# A nanobody against a cyanobacterial Crp/Fnr regulator

The binder covers a largely helical surface, part greasy and part polar, on a Crp/Fnr family transcriptional regulator from Cyanobacteriota. The target sequence may be just one domain of that protein. All structures here are computer models, and all binding outcomes are predictions drawn from them, not measurements.

Target: MTVSSANVPAIAIEAIVQRIFAFRQITPLDRRLLKSAMLSANRLNEKDRCQINRVHQGIQDGLILVVE

Starting nanobody: QVQLQESGGGLVQPGGSLRLSCAASGFTSRNAIIGWFRQAPGKEREFVAASILGLNATNYADSVKGRFTISTDNAKNTVYLQMNSLNSGDTAVYYCAATDNPFVAANLASNYNYWGQGTQVTVSS

In silico complex, binder last:
């Protein structure tokens, strides 16, 4: 699957987060996609903010491996 | 260029309180981690607390949980560390640090790209 970096809104934040938790890893691609989605929205809605907080907490708890 | 400046350090009696401030300038990312670290003489720099700006996520070292509170004033680009019930083990230089990558472990100093010059906190009887 090819993901265009110029059009991240076609990929919901929730789907990206679900993949991260399913594999217990966050990759450089995941980080770029999440950052791009966050920058293209003027304001994160509460659902998306909570999803990103789940990723952050997973990283701090050692549940999510940060892959370089 | 991002610059961080700590303030609010000083001399305080055991059981007392201090509030540290970290003013950020030149910072343009809304989802950065701002962290507090401390270093006592002869010891390694250690993690104290961190906050992700804009996400209201916080993390604390076990040694400070329940005594320290991190908060933010996004309008002023300032992060605060309220330190209560201070004891001699809290004596250290406190550093504010930042990274524009919110997807890293907040308790590792190596993940932070910008550092302040530090503010001294001394707890003495």

Numbering runs sequentially along each chain, without an antibody scheme. At the start, the binder's CDR1 loop touches target Met38 and His56, CDR2 runs along target Arg49 to Gln60, and CDR3 sets Phe103 among target Ile26, Arg31, Leu34, Met38, Ile52 and Val55.

Each variant carries replacements in the current lead, initially the starting nanobody, and is compared with it. Residues belong to the binder unless marked as the target's.

## Asn31 to Asp, Phe103 to Met, Ala105 to Gly

Problem: Do these replacements damage the interface?

Solution: Yes, binding is predicted to suffer, and the lead stays. The variant has no reliable modelled position. Asp31 brings charge to a position beside target Met38, Met103 gives up the aromatic ring, and Gly105 adds flexibility. Any could contribute.

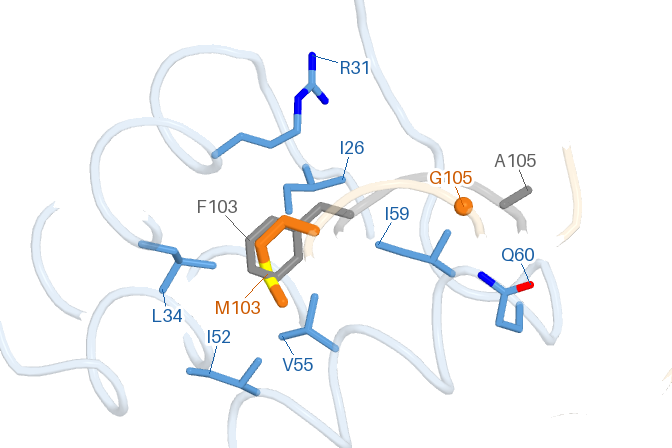
Phe103 to Met and Ala105 to Gly near target Ile26, Leu34 and Ile59, with old side chains gray, new ones orange and target residues blue. Each close-up shows one of several predicted models, with close polar atoms joined by dashes; the description keeps to bonds found in a majority of the models.

## Ala32 to Tyr, Gly54 to Ser, Asn56 to Gly, Asn101 to Asp

Problem: How does this variant compare with the current lead?

Solution: It is predicted to bind better and becomes the lead. Asn101 only grazes target Arg31, whereas negatively charged Asp101 forms salt bridges with target Arg31 and Lys35. Tyr32, Ser54 and Gly56 make little or no contact, but nearby Leu55 now rests against target Met38, Ile52 and Asn53. Charge pairing and closer CDR2 packing may both help.

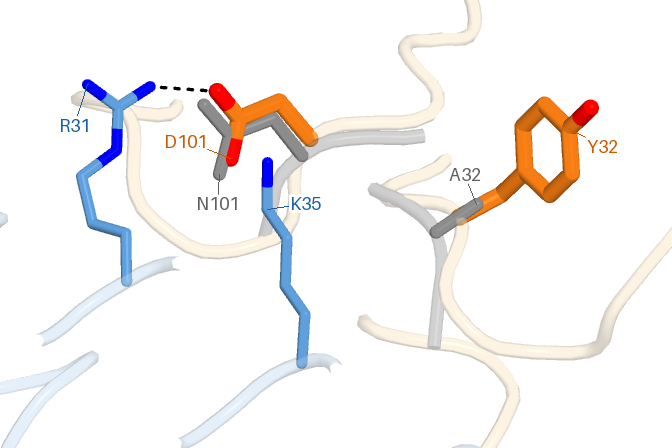
Asn101 to Asp and Ala32 to Tyr, with target Arg31 and Lys35.

## Ala57 to Lys, Phe103 to Arg

Problem: Is this pair expected to increase affinity?

Solution: No; a large decrease is expected, with no dependable placement, and the lead stays. Arg103 would bring positive charge into a greasy pocket bordered by target Arg31 and Lys35, a likely mismatch. Lys57 adds more where alanine skims target Asn53.

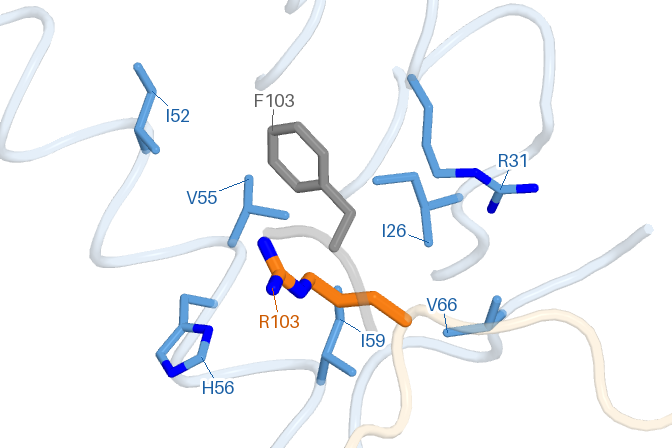
Phe103 to Arg, with target Ile26, Arg31, Ile52 and Val55.

## Ser54 to Trp, Asp101 to Trp

Problem: Do these tryptophans harm the interface?

Solution: Yes, predicted binding suffers badly, and both are discarded. The model finds no convincing arrangement. Trp101 cannot form aspartate's salt bridges, and both large rings may crowd the interface, including where little Ser54 brushes target Met38 and Arg49.

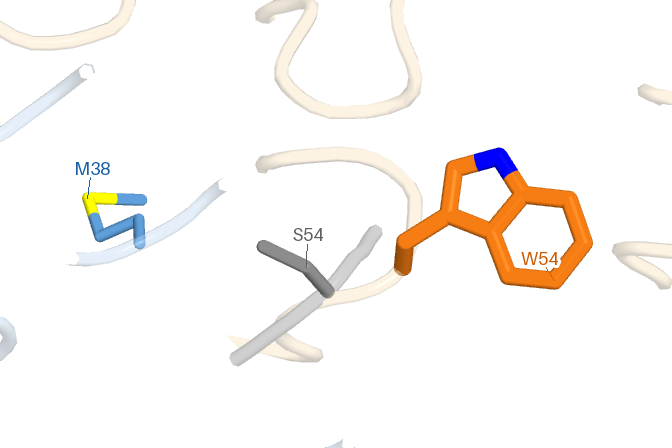
Ser54 to Trp, with target Met38.

## Asp101 to Ile, Phe103 to His, Ala105 to Arg, Ala106 to Pro

Problem: After these CDR3 replacements, how does binding compare?

Solution: It is predicted to be far worse, so the lead stands. Without a trustworthy structure, the causes are inferred. Ile101 has no charge, His103 is polar for its pocket, and Arg105 is bulky. Pro106 lacks an amide hydrogen, which could disrupt that position's backbone hydrogen bond to target Gln60.

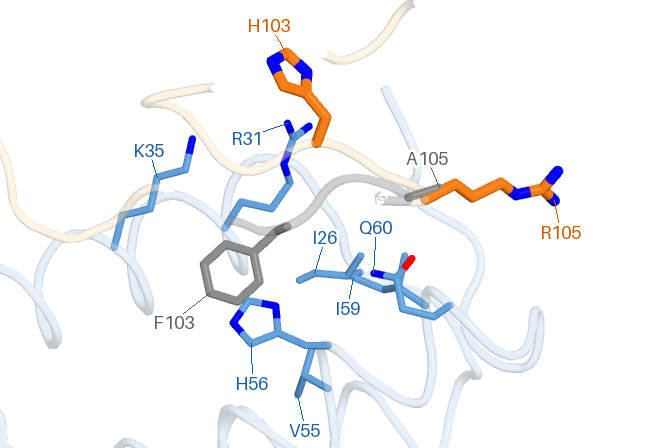
Phe103 to His and Ala105 to Arg, laid onto the earlier pose, with target Ile26, Val55, Ile59 and Gln60.

## Asp101 to Glu, Phe103 to Pro, Asn107 to Asp

Problem: Should these replacements raise affinity?

Solution: No; a steep fall is expected, and none is kept. The binder's placement is uncertain. Glu101 preserves the charge and Asn107 hardly reaches target Gln60, so suspicion falls mainly on Pro103, which is probably too short to fill the pocket.

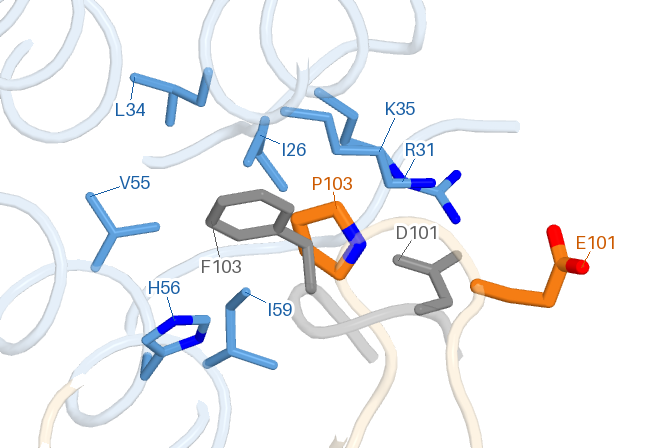
Phe103 to Pro and Asp101 to Glu, laid onto the earlier pose, with target Arg31, Leu34, Lys35 and Val55.

## Asp101 to Tyr, Phe103 to Ser

Problem: Does this pair weaken the interface?

Solution: Yes, severely, according to the prediction, and the lead stays. No credible complex emerges. Tyr101 forfeits the charge pairing, while small, polar Ser103 would leave the target's greasy pocket mostly empty.

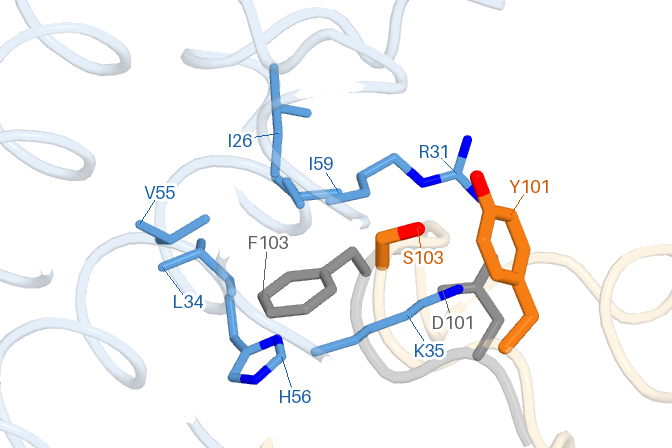
Phe103 to Ser and Asp101 to Tyr, laid onto the earlier pose, with target Arg31, Leu34, Lys35 and Val55.

## Pro102 to Met, Ala105 to Pro

Problem: How does this variant measure up to the current lead?

Solution: It is predicted to bind better and takes over. Pro105 sits against target Ile59, which alanine only brushes, and its ring may steady the loop. Met102 trades packing on target Lys35 and His56 for target Met38, keeping the backbone hydrogen bond to target His56. Asn59 also gains a hydrogen bond to that histidine. Neither replacement is tested alone.

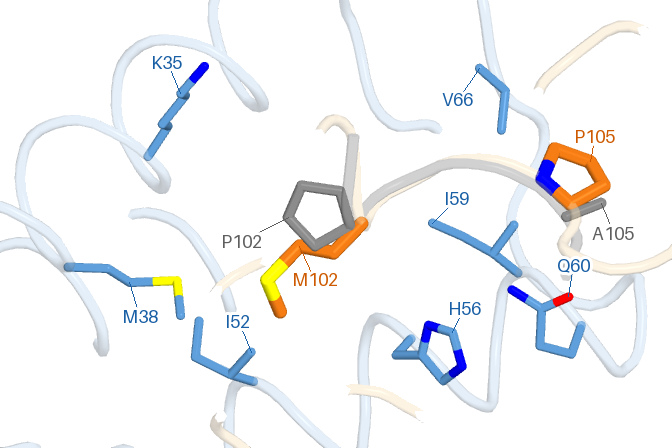
Pro102 to Met and Ala105 to Pro, with target Lys35, Met38, His56 and Ile59.

## Ser54 to Ala, Thr58 to Ile, Met102 to Ile, Ala106 to Asn

Problem: Is higher affinity expected from these replacements?

Solution: No; little change is expected, and the lead stays. Ile102 reproduces methionine's contacts, and Asn106 adds packing and a side-chain hydrogen bond to target Gln60. However, position 54 loses a backbone hydrogen bond to target Arg49, Ile58 leaves target Gln57, and Asn59 no longer bonds to target His56. Gains and losses may cancel.

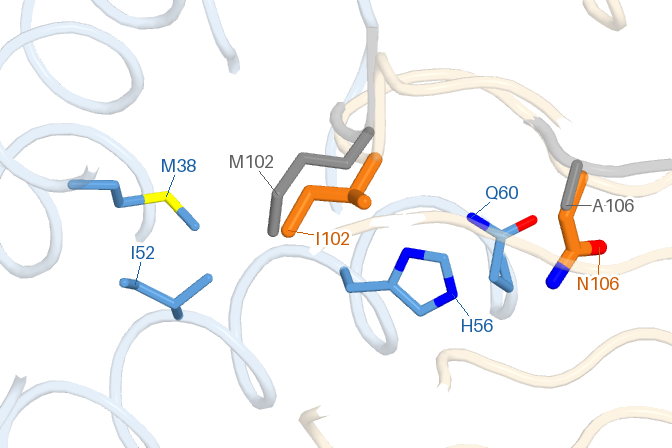
Met102 to Ile and Ala106 to Asn, with target Met38, His56 and Gln60.

## Ile33 to Met, Ser54 to Pro, Leu55 to Trp, Asp101 to Trp

Problem: Do these replacements impair the interface?

Solution: Yes, binding likely suffers in the model, and they are dropped. Trp55 reaches target Met38 and Leu44, but positions 54 and 55 lose their backbone hydrogen bonds to target Arg49. Trp101 loses the salt bridge to target Arg31, while Met33 changes little. The new greasy contacts apparently fail to compensate.

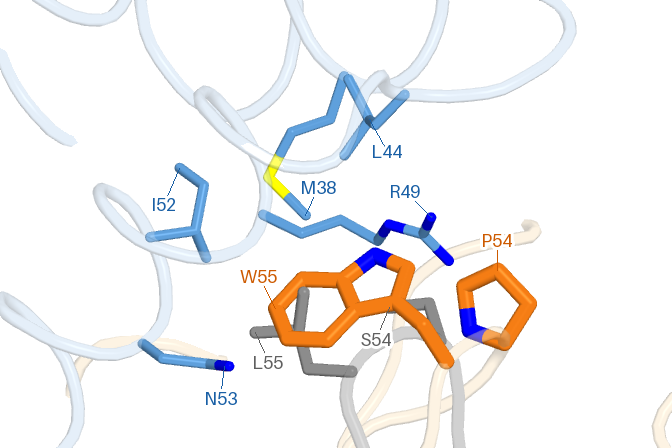
Leu55 to Trp and Ser54 to Pro, with target Met38, Leu44 and Arg49.

## Ala57 to Asn, Pro105 to Ser

Problem: With this pair, how does the binder compare?

Solution: It is predicted to bind worse, so the lead remains. Asn57 makes more contact than alanine, hydrogen bonding to target Asn53 and touching target His56. Ser105, however, only skims target Ile59. Losing proline's packing and rigidity may outweigh the new bond.

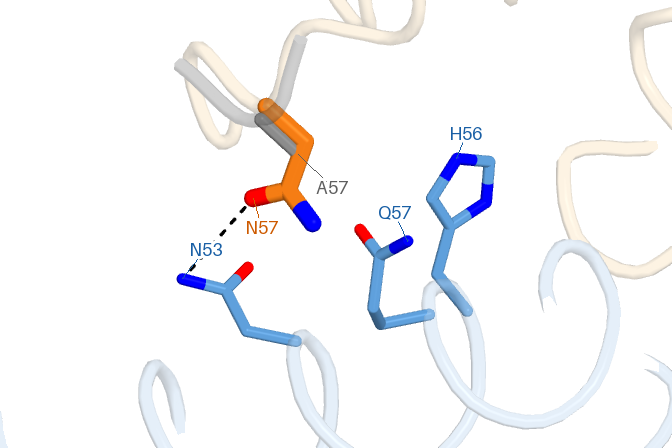
Ala57 to Asn, with target Asn53, His56 and Gln57.

## Leu55 to Gln, Asn59 to His, Asp101 to Tyr, Phe103 to Tyr

Problem: Are these replacements expected to strengthen binding?

Solution: No; weaker binding is expected, and the lead stays. The binder docks differently. Gln55 moves to target Arg24, Gly62 and Leu63, His59 meets target Gln25 and Val67, and Tyr101 makes no lasting contact. Tyr103 leaves most of the pocket and hydrogen bonds to the backbone of target His56. Polar groups at 55 and 103 may suit the original site poorly.

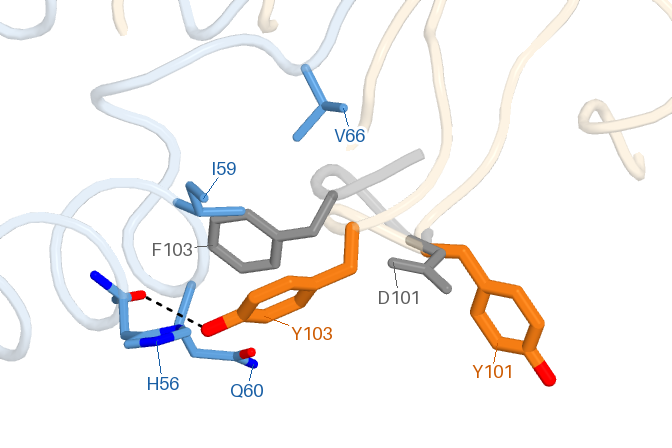
Phe103 to Tyr and Asp101 to Tyr, with the old binder laid onto the new pose and target His56, Ile59 and Gln60 drawn.

## Ser29 to Ala, Ser54 to His, Leu55 to Tyr

Problem: Does this combination damage the interface?

Solution: Yes, predicted binding declines, and it is set aside. Ala29 loses a faint contact with target Leu39, and His54 keeps its backbone bond to target Arg49. Tyr55 still touches target Ile52 and Asn53 but loses leucine's packing and backbone bond at target Arg49. The ring may fit less well, even though Met102 now reaches target Ile52.

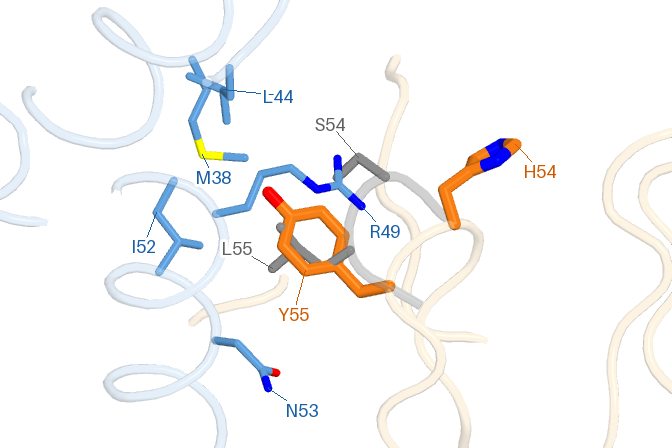
Leu55 to Tyr and Ser54 to His, with target Arg49, Ile52 and Asn53.

## Ala57 to Pro, Phe103 to Met

Problem: How does this variant fare against the current lead?

Solution: It is predicted to bind worse and is not kept. Met103 is hydrophobic but loses target Leu34, Met38 and Ile52, suggesting that the pocket needs a broad ring. Pro57 makes no lasting contact. Thr58 gains contacts with target His56 and Gln57, while Asn59 loses its bond to target His56.

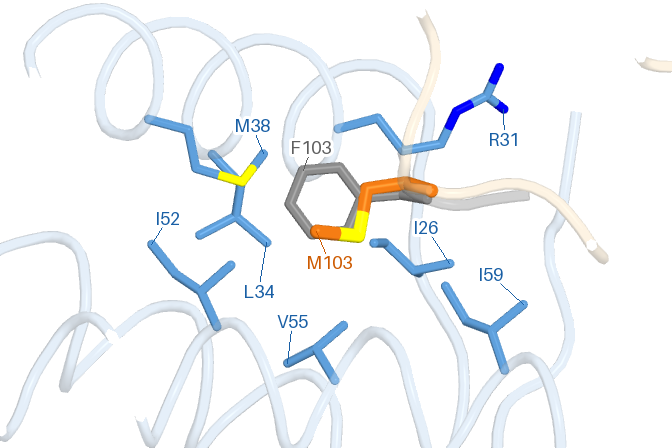
Phe103 to Met, with target Ile26, Leu34, Met38 and Ile52.

## Ser29 to Pro, Ala57 to Val, Asp101 to Tyr, Ala106 to Ser

Problem: Should affinity rise with these replacements?

Solution: No; a large drop is expected, and the lead stays. Pro29 leaves target Leu39, while Val57 meets target Asn53. Tyr101 swaps its salt bridge for hydrogen bonds to target Arg31 and Glu68, and Ser106 and Asp100 gain bonds too. Yet Met102 and Val104 lose their backbone bonds to target His56 and Gln60, which probably matter more for seating CDR3.

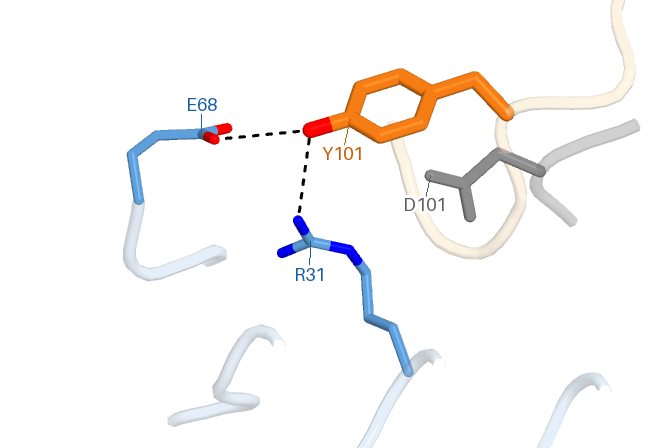
Asp101 to Tyr, with target Arg31 and Glu68.

## Leu53 to Glu, Ala57 to Ser

Problem: Does this pair harm the interface?

Solution: No, it is predicted to benefit binding, and this variant becomes the lead. Ser57's small hydroxyl hydrogen bonds to target Gln57, which alanine merely grazes. Leu55 gains packing on target His56, though Asn59 loses its bond there. Position 53 has no steady contact before or after, so the contacts reveal no role for Glu53.

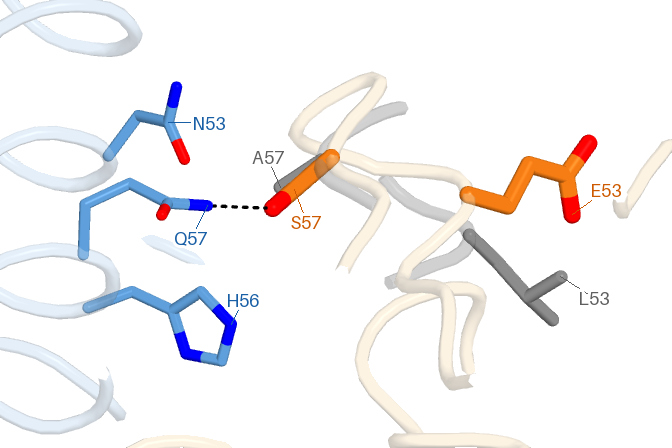
Ala57 to Ser and Leu53 to Glu, with target Asn53, His56 and Gln57.

## Ser29 to His, Asp101 to Asn, Met102 to Pro

Problem: Following these replacements, how does binding compare?

Solution: It is predicted to be better, making this the lead. His29 rests on target Leu39, which serine scarcely reaches. Pro102 covers target Lys35 as well as Met38 and keeps its backbone bond, while Phe103 gains contact with target Met38. Asn101 gives up the salt bridge to target Arg31, so that bridge appears dispensable here, perhaps offset by closer packing.

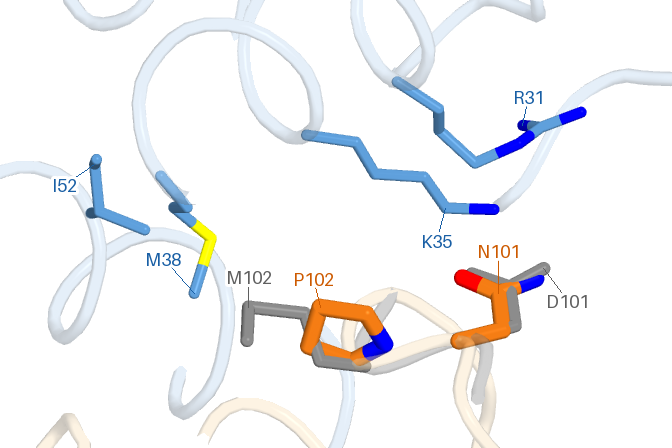
Met102 to Pro and Asp101 to Asn, with target Arg31, Lys35 and Met38.

## Asn59 to Ser, Pro102 to Met, Val104 to Thr

Problem: Is an increase in affinity expected here?

Solution: No; a decrease is expected, and the lead stays. Shorter Ser59 loses target Gln60, though Thr104 keeps its backbone bond there. Met102 retains proline's packing but loses the backbone bond to target His56. Methionine makes that bond in earlier variants, so its effect seems to depend on its neighbours.

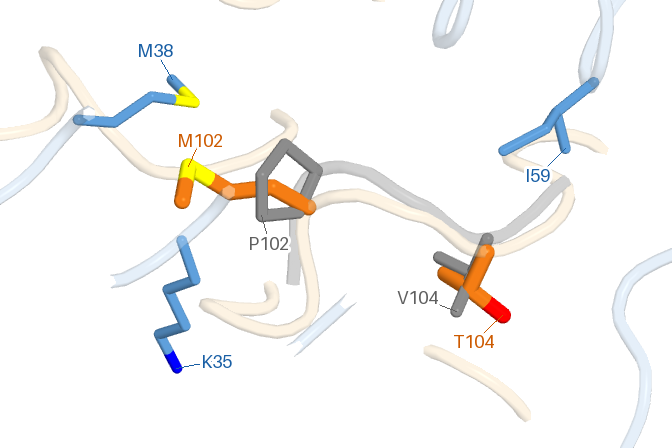
Pro102 to Met and Val104 to Thr, with target Lys35, Met38 and Ile59.

## Asn59 to Leu, Pro102 to Leu, Pro105 to Met

Problem: Do these replacements weaken the interface?

Solution: Yes, binding is predicted to suffer, and the lead stays. Leu59 still touches target Gln60, and Met105 covers target Ile59 and Gln60. But Leu102 loses target Lys35, Phe103 loses target Lys35 and Met38, and Ile33 loses target His56. Removing both prolines may loosen CDR3.

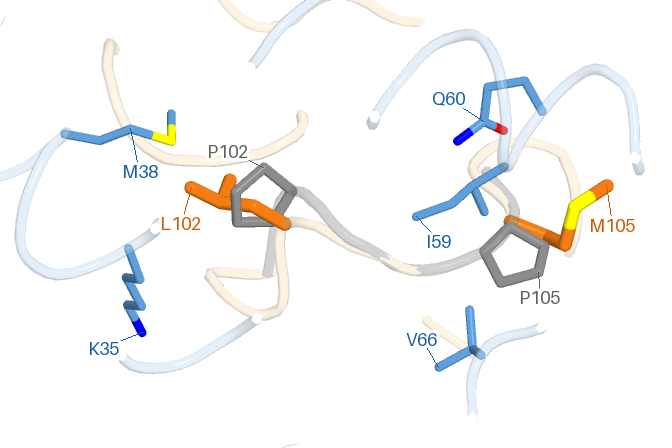
Pro102 to Leu and Pro105 to Met, with target Lys35, Met38, Ile59 and Gln60.

## What this target wants from a binder

The best design overall is the variant that introduces His29. It is predicted to bind far better than the start, with a confidently modelled interface. It carries His29, Tyr32, Glu53, Ser54, Gly56, Ser57 and Pro105, with Asn101 and Pro102 restored.

Final nanobody: QVQLQESGGGLVQPGGSLRLSCAASGFTHRNYIIGWFRQAPGKEREFVAASIESLGSTNYADSVKGRFTISTDNAKNTVYLQMNSLNSGDTAVYYCAATDNPFVPANLASNYNYWGQGTQVTVSS

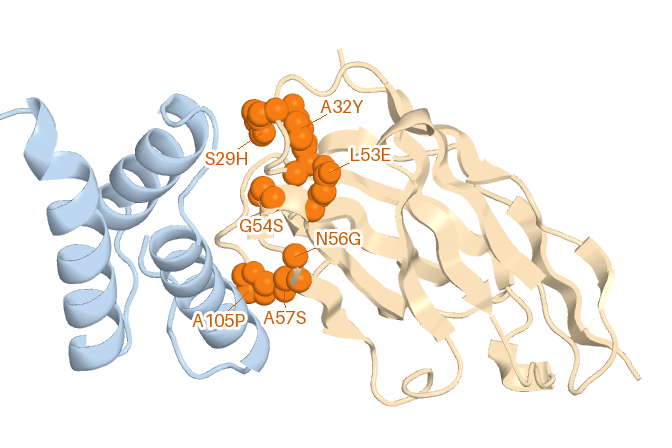
The whole final complex, target pale blue and binder pale orange, with side chains that differ from the start as orange spheres.

Because replacements always come in groups, preferences at single positions are inferences. Above all, the predictions favor Phe103 in the pocket formed by target Ile26, Leu34, Met38, Ile52, Val55 and Ile59 and edged by target Arg31 and Lys35. Around it they favor compact, rigid Pro102 and Pro105, with backbone hydrogen bonds from position 102 to target His56 and from 104 and 106 to target Gln60. Position 101 does best with a small Asn or Asp.

In CDR2, the predictions favor aliphatic Leu55 with its backbone bond to target Arg49, small residues at 54, Ser57 bonding to target Gln57, and Asn59 against target Gln60. Nonpolar Ile33 and Ile52 cover target His56, and His29 extends CDR1 onto target Leu39.

They disfavor replacing Phe103, even with Met or Tyr, putting large rings at 54, 55 or 101, and gaining side-chain contacts at the cost of the backbone hydrogen bonds that seat the loops.